# Substitutions in a nanobody against a RovC-like domain

The target is the T6SS transcription factor RovC-like DNA binding domain-containing protein from Alphaproteobacteria.

Target sequence: MADQIAEDFADVPPKNDFVTDYDRQHLKLYARLLDAEADGAPLAEIVKVLFGIDAENEPERAQRLHAGHLGRARWMTENGYRSLIAG

Starting nanobody, numbered sequentially along the chain: EVQLLESGGGEVQPGGSLRLSCAASGFTEDPIFSSWYRQAPGKQREWVSVITLGGGTRYAESVKGRFTISRDNAKNTLYLQMSSLRAEDTAVYYCAKVTEDGSVIRVYWGQGTLVTVKP

The two are predicted to dock like this:
Amino acid sequence: MADQIAEDFADVPPKNDFVTDYDRQHLKLYARLLDAEADGAPLAEIVKVLFGIDAENEPERAQRLHAGHLGRARWMTENGYRSLIAG
Amino acid sequence: EVQLLESGGGEVQPGGSLRLSCAASGFTEDPIFSSWYRQAPGKQREWVSVITLGGGTRYAESVKGRFTISRDNAKNTLYLQMSSLRAEDTAVYYCAKVTEDGSVIRVYWGQGTLVTVKP
Repeated sequence: MADQIAEDFADVPPKNDFVTDYDRQHLKLYARLLDAEADGAPLAEIVKVLFGIDAENEPERAQRLHAGHLGRARWMTENGYRSLIAG
Repeated sequence: EVQLLESGGGEVQPGGSLRLSCAASGFTEDPIFSSWYRQAPGKQREWVSVITLGGGTRYAESVKGRFTISRDNAKNTLYLQMSSLRAEDTAVYYCAKVTEDGSVIRVYWGQGTLVTVKP
């Protein structure tokens, strides 16, 4: 069974006070991160499943990817709707 | 055609409760995010709560412990249960939903339902 489709990820999403093109391309990833956090999933599992990163081999990158994207996902749910364009 | 229809607003005393509903129709994809926002007179629209596709929930600090977001997928309805209402909760409450179909992202807003907490 296919695990996931490879995606082009930045290590840390752009941090703007508006929704970026990167954000628009990764909304489902952001939702998955928020669901994993709510479920209490461990970081190593999250980054393996969602980013394809082995946290034992790349621990600093795994932490940056997870923290950056999770922080952006939270920002999206709190603020980002204001700048999303319908259509 | 996508439609969001909010209801359940009204006038309530401090400490009271209300349940808001947002009935959705016409979606071809499940929303990634379903949210409540509110806007008090003279203020910017502010986020209240969100429920994600997988069911995770988050709340603004000002409503945490008093408001509960939920959904009934069989009825395509989003809810906001509000309790321990305060004067500062007076606002027009809006539901919003975000969908993604391929690379197309759409945001839908309801028309709003007024909640008034009278002193």

Every structure and outcome here is predicted, and none is measured.

## The CDR3 and CDR2 loops

Val104Ile enlarges a binder CDR3 residue that has no steady contact with the target. Relative to the starting design, is this variant a tighter or a looser binder?

Neither: predicted affinity is about the same, so the starting design remains the running best. Ile104 also makes no lasting contact, so its extra carbon probably has nothing to pack against.

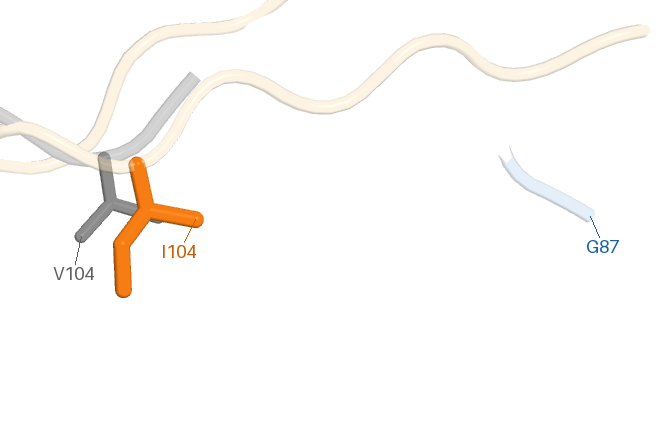
Val104Ile is shown with target Gly87, with the old side chain gray, the new one orange and the target blue. In every panel, a dashed line is a polar contact in that particular model; only those that persist from model to model count as bonds in the text.

Gly54Thr adds a side chain in CDR2, where the glycine backbone hydrogen-bonds to target Asp35. What is the effect on binding?

Negative, by prediction, and the substitution is dropped. The variant cannot be placed reliably on the target, so there are no trustworthy contacts to explain the loss.

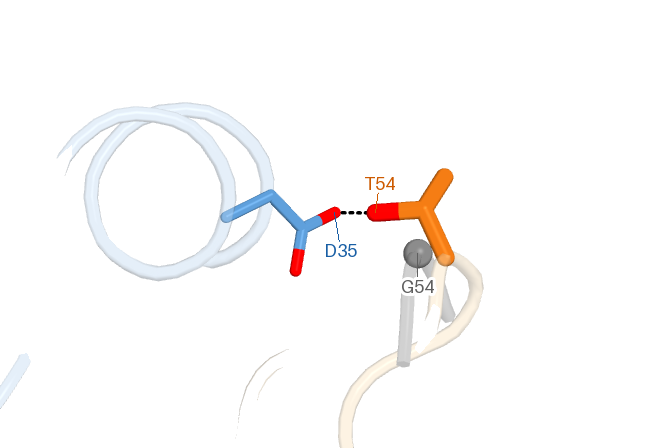
Gly54Thr is shown with target Asp35.

Val107His replaces a CDR3 valine resting against target Leu84. With this substitution, would the binder hold on more firmly?

No, it is expected to hold about as firmly as before, and valine stays. His107 meets target Tyr81 and Ile85 instead, while binder Ser35 loses target Tyr81 and binder Arg45 loses its backbone hydrogen bond to target Arg82. The gains and losses may cancel.

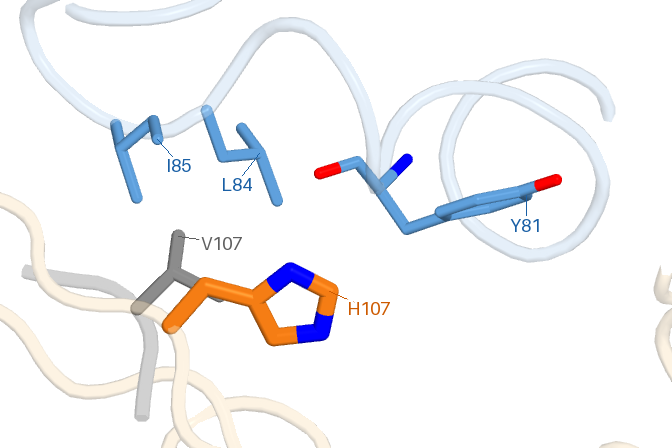
Val107His is shown with target Tyr81, Leu84 and Ile85.

Glu100Gln removes the charge from a CDR3 residue lying against target Lys28. If we make it, do we lose affinity?

No, predicted affinity is roughly kept, and the running best is unchanged. Gln100 hydrogen-bonds to the backbone of target Arg24, and binder Trp109 reaches target Ile85. A negative charge beside the lysine appears dispensable.

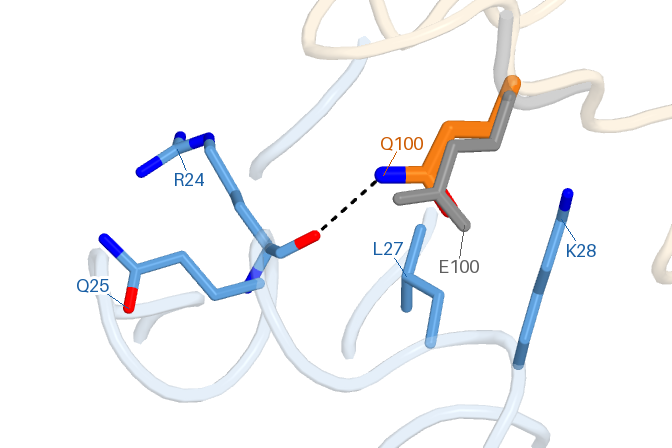
Glu100Gln is shown with target Arg24, Gln25, Leu27 and Lys28.

Glu100Trp puts a large aromatic group in place of that same glutamate beside target Lys28. Would the binder bind better or worse?

Neither: modelled binding is similar, so glutamate stays. Trp100 lies against target Leu27 and Lys28, and binder Phe33 gains Leu27, but binder Ile32 loses Lys28. The added bulk seems mostly to redistribute the packing.

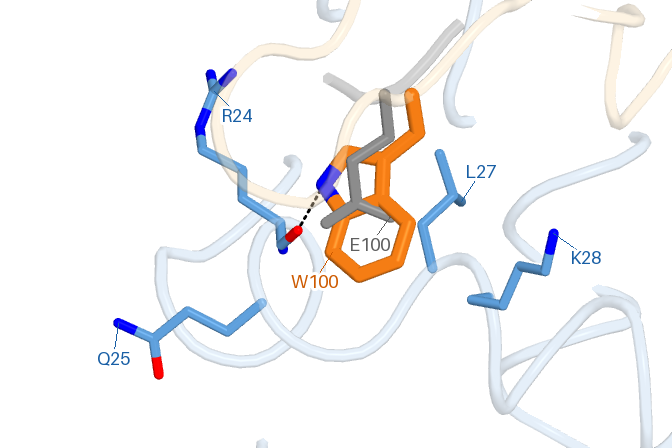
Glu100Trp is shown with target Arg24, Gln25, Leu27 and Lys28.

Gly54Tyr places an aromatic ring where CDR2 offers target Asp35 a glycine backbone hydrogen bond. Would this count as an affinity-maturing change?

Yes, it raises predicted affinity and becomes the running best. Tyr54 lies across target Ala31, Arg32 and Asp35, while binder Thr52 gains target Ala31 and binder Arg58 gains target Leu34. Covering more of this helix plausibly outweighs the lost hydrogen bonds, including those from binder Thr52 to target Asp35 and binder Trp47 to target Thr77.

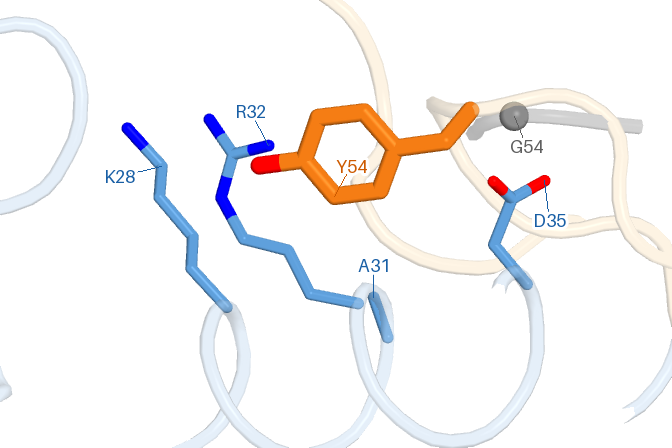
Gly54Tyr is shown with target Lys28, Ala31, Arg32 and Asp35.

Ile105Val trims one carbon from a CDR3 residue touching target Arg24, Leu27 and Leu84. Relative to the running best, is this variant tighter or looser?

Much tighter, in the prediction, and Val105 is carried forward with Tyr54. Valine keeps the same partners. Nearby, binder Arg106 gains contact with target Gly87, and binder Val107 gains target Tyr81 and a backbone-to-backbone hydrogen bond with target Ile85, although binder Phe33 loses Tyr81. The smaller side chain may let CDR3 settle against the target's C-terminal tail.

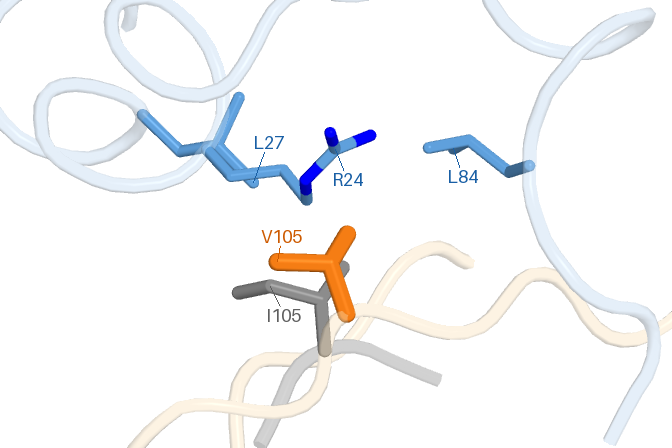
Ile105Val is shown with target Arg24, Leu27 and Leu84.

## CDR1 and CDR2 against the target's helices

Tyr54Gly removes the binder ring that covers target Ala31, Arg32 and Asp35, now with Val105 present. What is the effect on binding?

Negative, and the predicted loss is large, so tyrosine stays. Gly54 only grazes target Asp35, and binder Phe33 loses target Leu27. Binder Thr52 recovers its hydrogen bond to Asp35, apparently a poor exchange for the ring's packing.

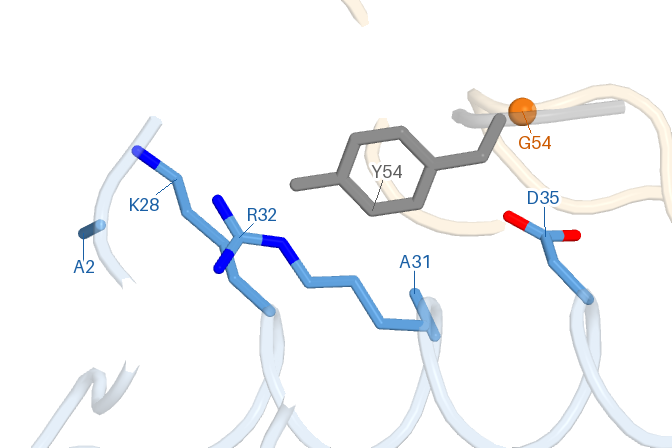
Tyr54Gly is shown with target Lys28, Ala31, Arg32 and Asp35.

Ile32Arg brings a positive charge to a CDR1 position nestled against target Leu27 and Lys28. Would this binder hold the target more firmly?

No, it is predicted to hold far less firmly, and isoleucine is kept. The new arginine touches target Ala31 and forms a salt bridge with target Asp35, but sits near the target's own Arg32. The binder shifts: its Phe33 trades target Leu27 and Thr77 for Leu34 and Tyr81, and its Ser35 loses the hydrogen bond to Tyr81. Repulsion and disturbed packing probably cost more than the salt bridge returns.

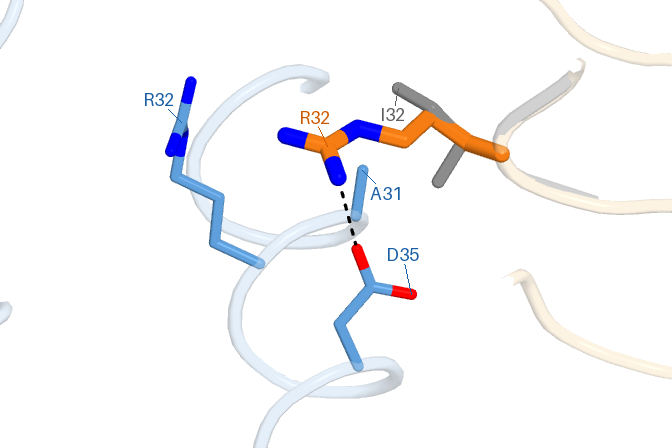
Ile32Arg is shown with target Ala31, Arg32 and Asp35, with the old binder laid onto the new pose.

Val50Met lengthens a CDR2 side chain that touches target Thr77. Do we lose affinity by making it?

Yes, computed affinity falls, and valine stays. Met50 keeps Thr77 and reaches target Leu34, but binder Ser35 no longer packs against target Tyr81. The longer chain may crowd a space that valine already fills.

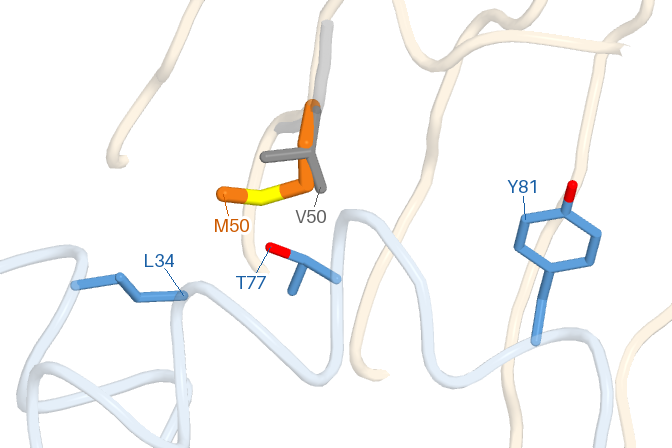
Val50Met is shown with target Leu34, Thr77 and Tyr81.

Tyr54Gln swaps the binder ring over target Ala31, Arg32 and Asp35 for a flexible amide. Is binding better or worse afterward?

Far worse, as modelled, so the running best stands. Gln54 retains only Asp35. Binder Thr52 regains its bond to that aspartate, and binder Phe33 exchanges target Leu27 for Leu34 and Tyr81. Glutamine seems to lack the broad face needed to cover the helix.

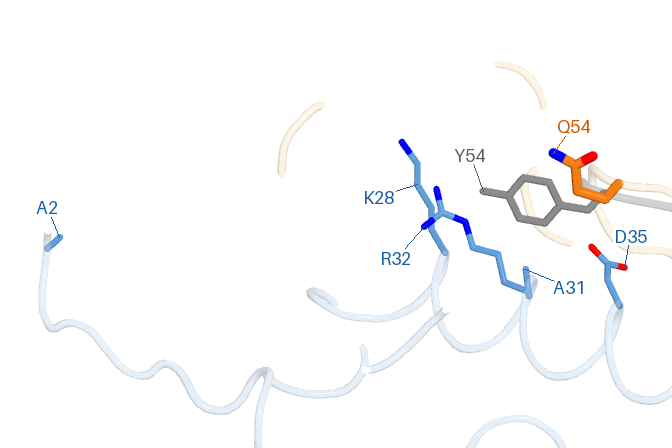
Tyr54Gln is shown with target Lys28, Ala31, Arg32 and Asp35.

Phe33Met replaces a CDR1 ring seated among target Leu27, Tyr30, Ala31 and Thr77. Is this an affinity-maturing change?

No, it sharply erodes predicted affinity and is discarded. Met33 touches target Tyr30, Ala31, Leu34 and Tyr81, but binder Ser35 and Tyr37 both lose their contacts with Tyr81. The rigid ring may hold the two surfaces in register in a way that flexible methionine cannot.

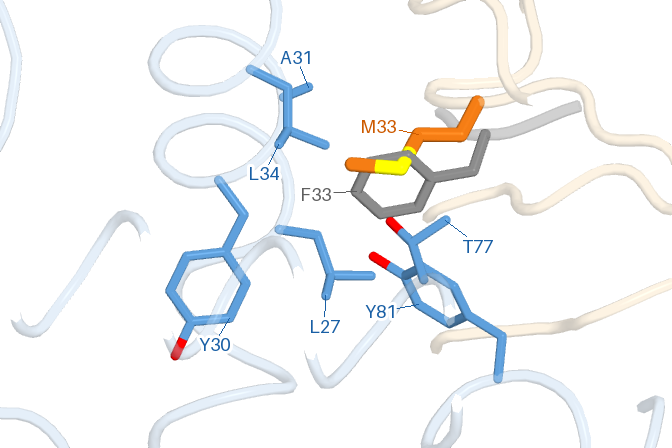
Phe33Met is shown with target Leu27, Tyr30, Ala31, Leu34, Thr77 and Tyr81.

Tyr54Ile offers target Ala31, Arg32 and Asp35 a branched aliphatic group in place of the binder's ring. Is the variant tighter or looser than the running best?

Much looser, by prediction, and tyrosine again stays. Ile54 touches only Asp35. Binder Thr52 regains its bond there, but binder Phe33 loses target Leu27 and binder Ser35 loses target Tyr81. Taken with glycine, threonine and glutamine, this suggests that the position rewards tyrosine's reach and flat shape more than hydrophobicity alone.

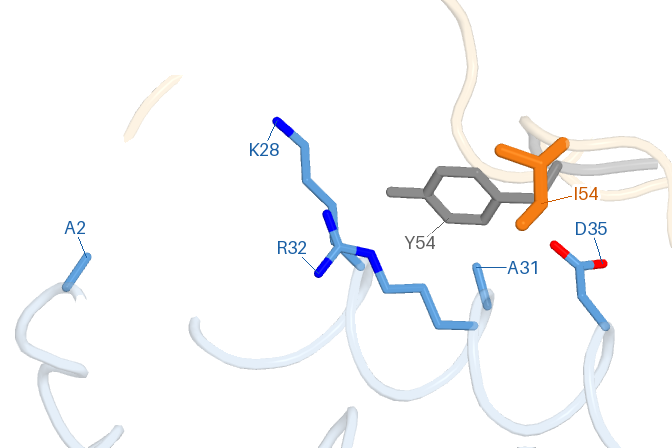
Tyr54Ile is shown with target Lys28, Ala31, Arg32 and Asp35.

## CDR3 along the target's tail

Arg106Ser shortens a CDR3 residue lying against Gly87, the end of the target chain. What is the effect on binding?

Negative, as computed, so arginine remains. Ser106 has no stable partner, binder Val107 loses its backbone hydrogen bonds to target Ile85 and Gly87, and binder Tyr108 loses Gly87. New packing of binder Val107 and Trp109 against Ile85 apparently cannot replace the backbone pairing.

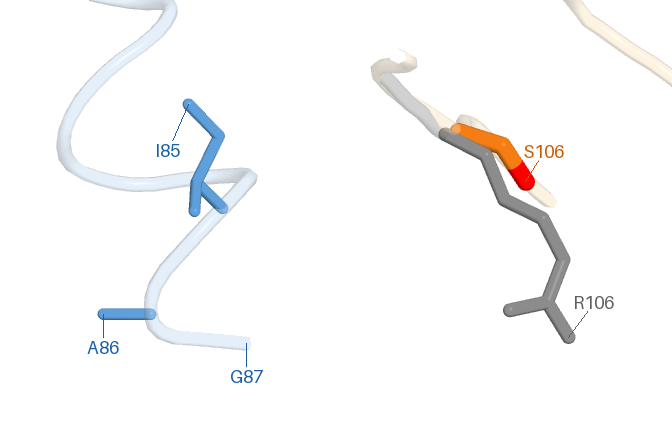
Arg106Ser is shown with target Ile85, Ala86 and Gly87.

Arg106Asn puts a neutral amide in place of the same arginine beside target Gly87. Would the binder then hold on more firmly?

No, its predicted hold is far weaker, and arginine is kept. Asn106 makes no steady contact, and the same backbone bonds and binder Tyr108 contact disappear. Both variants suggest that arginine secures the tail, through its length or perhaps its attraction to the terminal carboxylate.

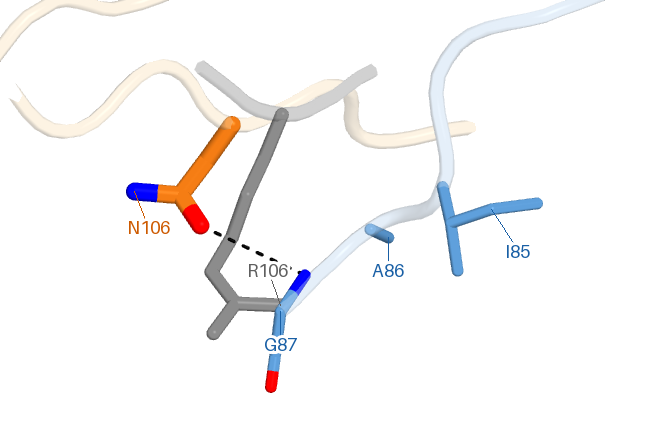
Arg106Asn is shown with target Ile85, Ala86 and Gly87.

## Charged positions in CDR3 and CDR2

Glu100Asp shortens a CDR3 side chain that now only brushes target Arg24 and Lys28. If we make it, does affinity fall?

No, expected affinity is about level, and the running best is unchanged. Asp100 just grazes Arg24. As with glutamine and tryptophan, the position seems to contribute little.

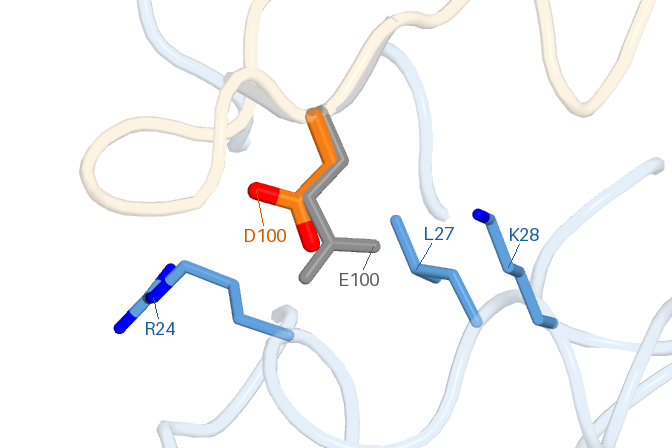
Glu100Asp is shown with target Arg24, Leu27 and Lys28.

Arg58Tyr replaces a CDR2 arginine that touches target Leu34 and the like-charged Arg74 and forms a salt bridge with target Glu78. Would the binder bind better or worse?

Far worse, according to the prediction, so arginine stays. Tyr58 rests against target Leu34 and Ala38 and hydrogen-bonds to their backbones, but the salt bridge is gone. Binder Ser35 loses its bond to target Tyr81, while binder Ala96 and Val98 lose target Tyr81 and Leu84, respectively. The salt bridge may help orient the wider interface.

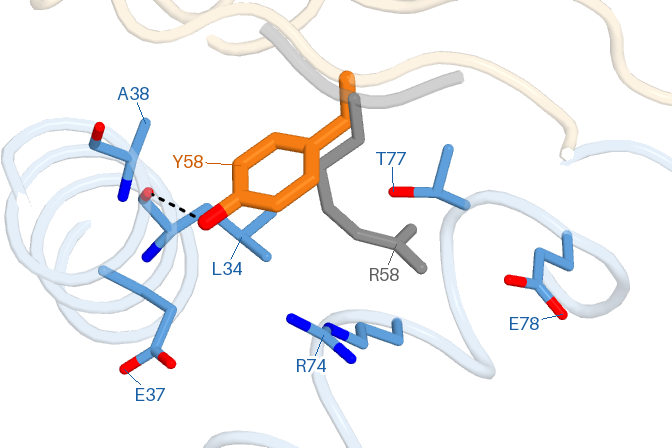
Arg58Tyr is shown with target Leu34, Ala38, Arg74 and Glu78.

## The whole interface

The overall best is Gly54Tyr/Ile105Val, predicted to bind far better than the starting design, with a confidently modelled interface.

Final sequence: EVQLLESGGGEVQPGGSLRLSCAASGFTEDPIFSSWYRQAPGKQREWVSVITLYGGTRYAESVKGRFTISRDNAKNTLYLQMSSLRAEDTAVYYCAKVTEDGSVVRVYWGQGTLVTVKP

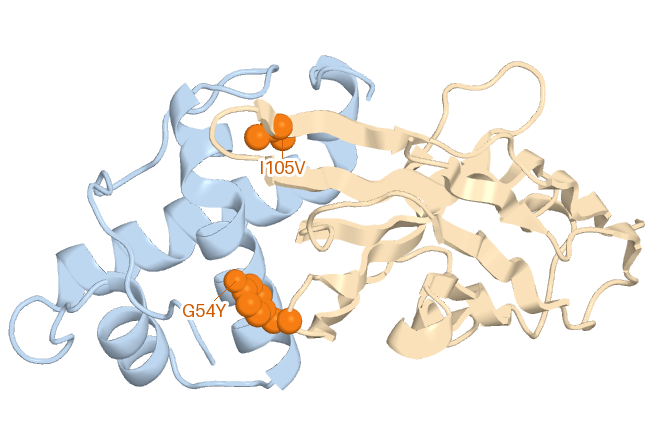
The final complex is shown with the target pale blue, the binder pale orange and the Gly54Tyr/Ile105Val side chains as orange spheres.

The predictions favor a binder that covers the target helix from Leu27 to Asp35 with hydrophobic Ile32 and aromatic Phe33 and Tyr54. They favor compact valines at binder positions 50 and 105, and arginines at 58, facing target Glu78, and 106, beside target Gly87. In the best model, binder Ser35, Tyr37, Ala96, Val98 and Trp109 surround target Tyr81, while the backbone of binder Val107 pairs with the target's tail.

Binder positions 100, 104 and 107 tolerate the substitutions tried without a predicted gain. The predictions argue against giving up the ring at 33 or 54, placing arginine at 32, lengthening 50 to methionine, or replacing the arginines at 58 and 106. They also advise caution over any new contact that comes at the cost of the grip on target Tyr81 or the backbone pairing with the tail.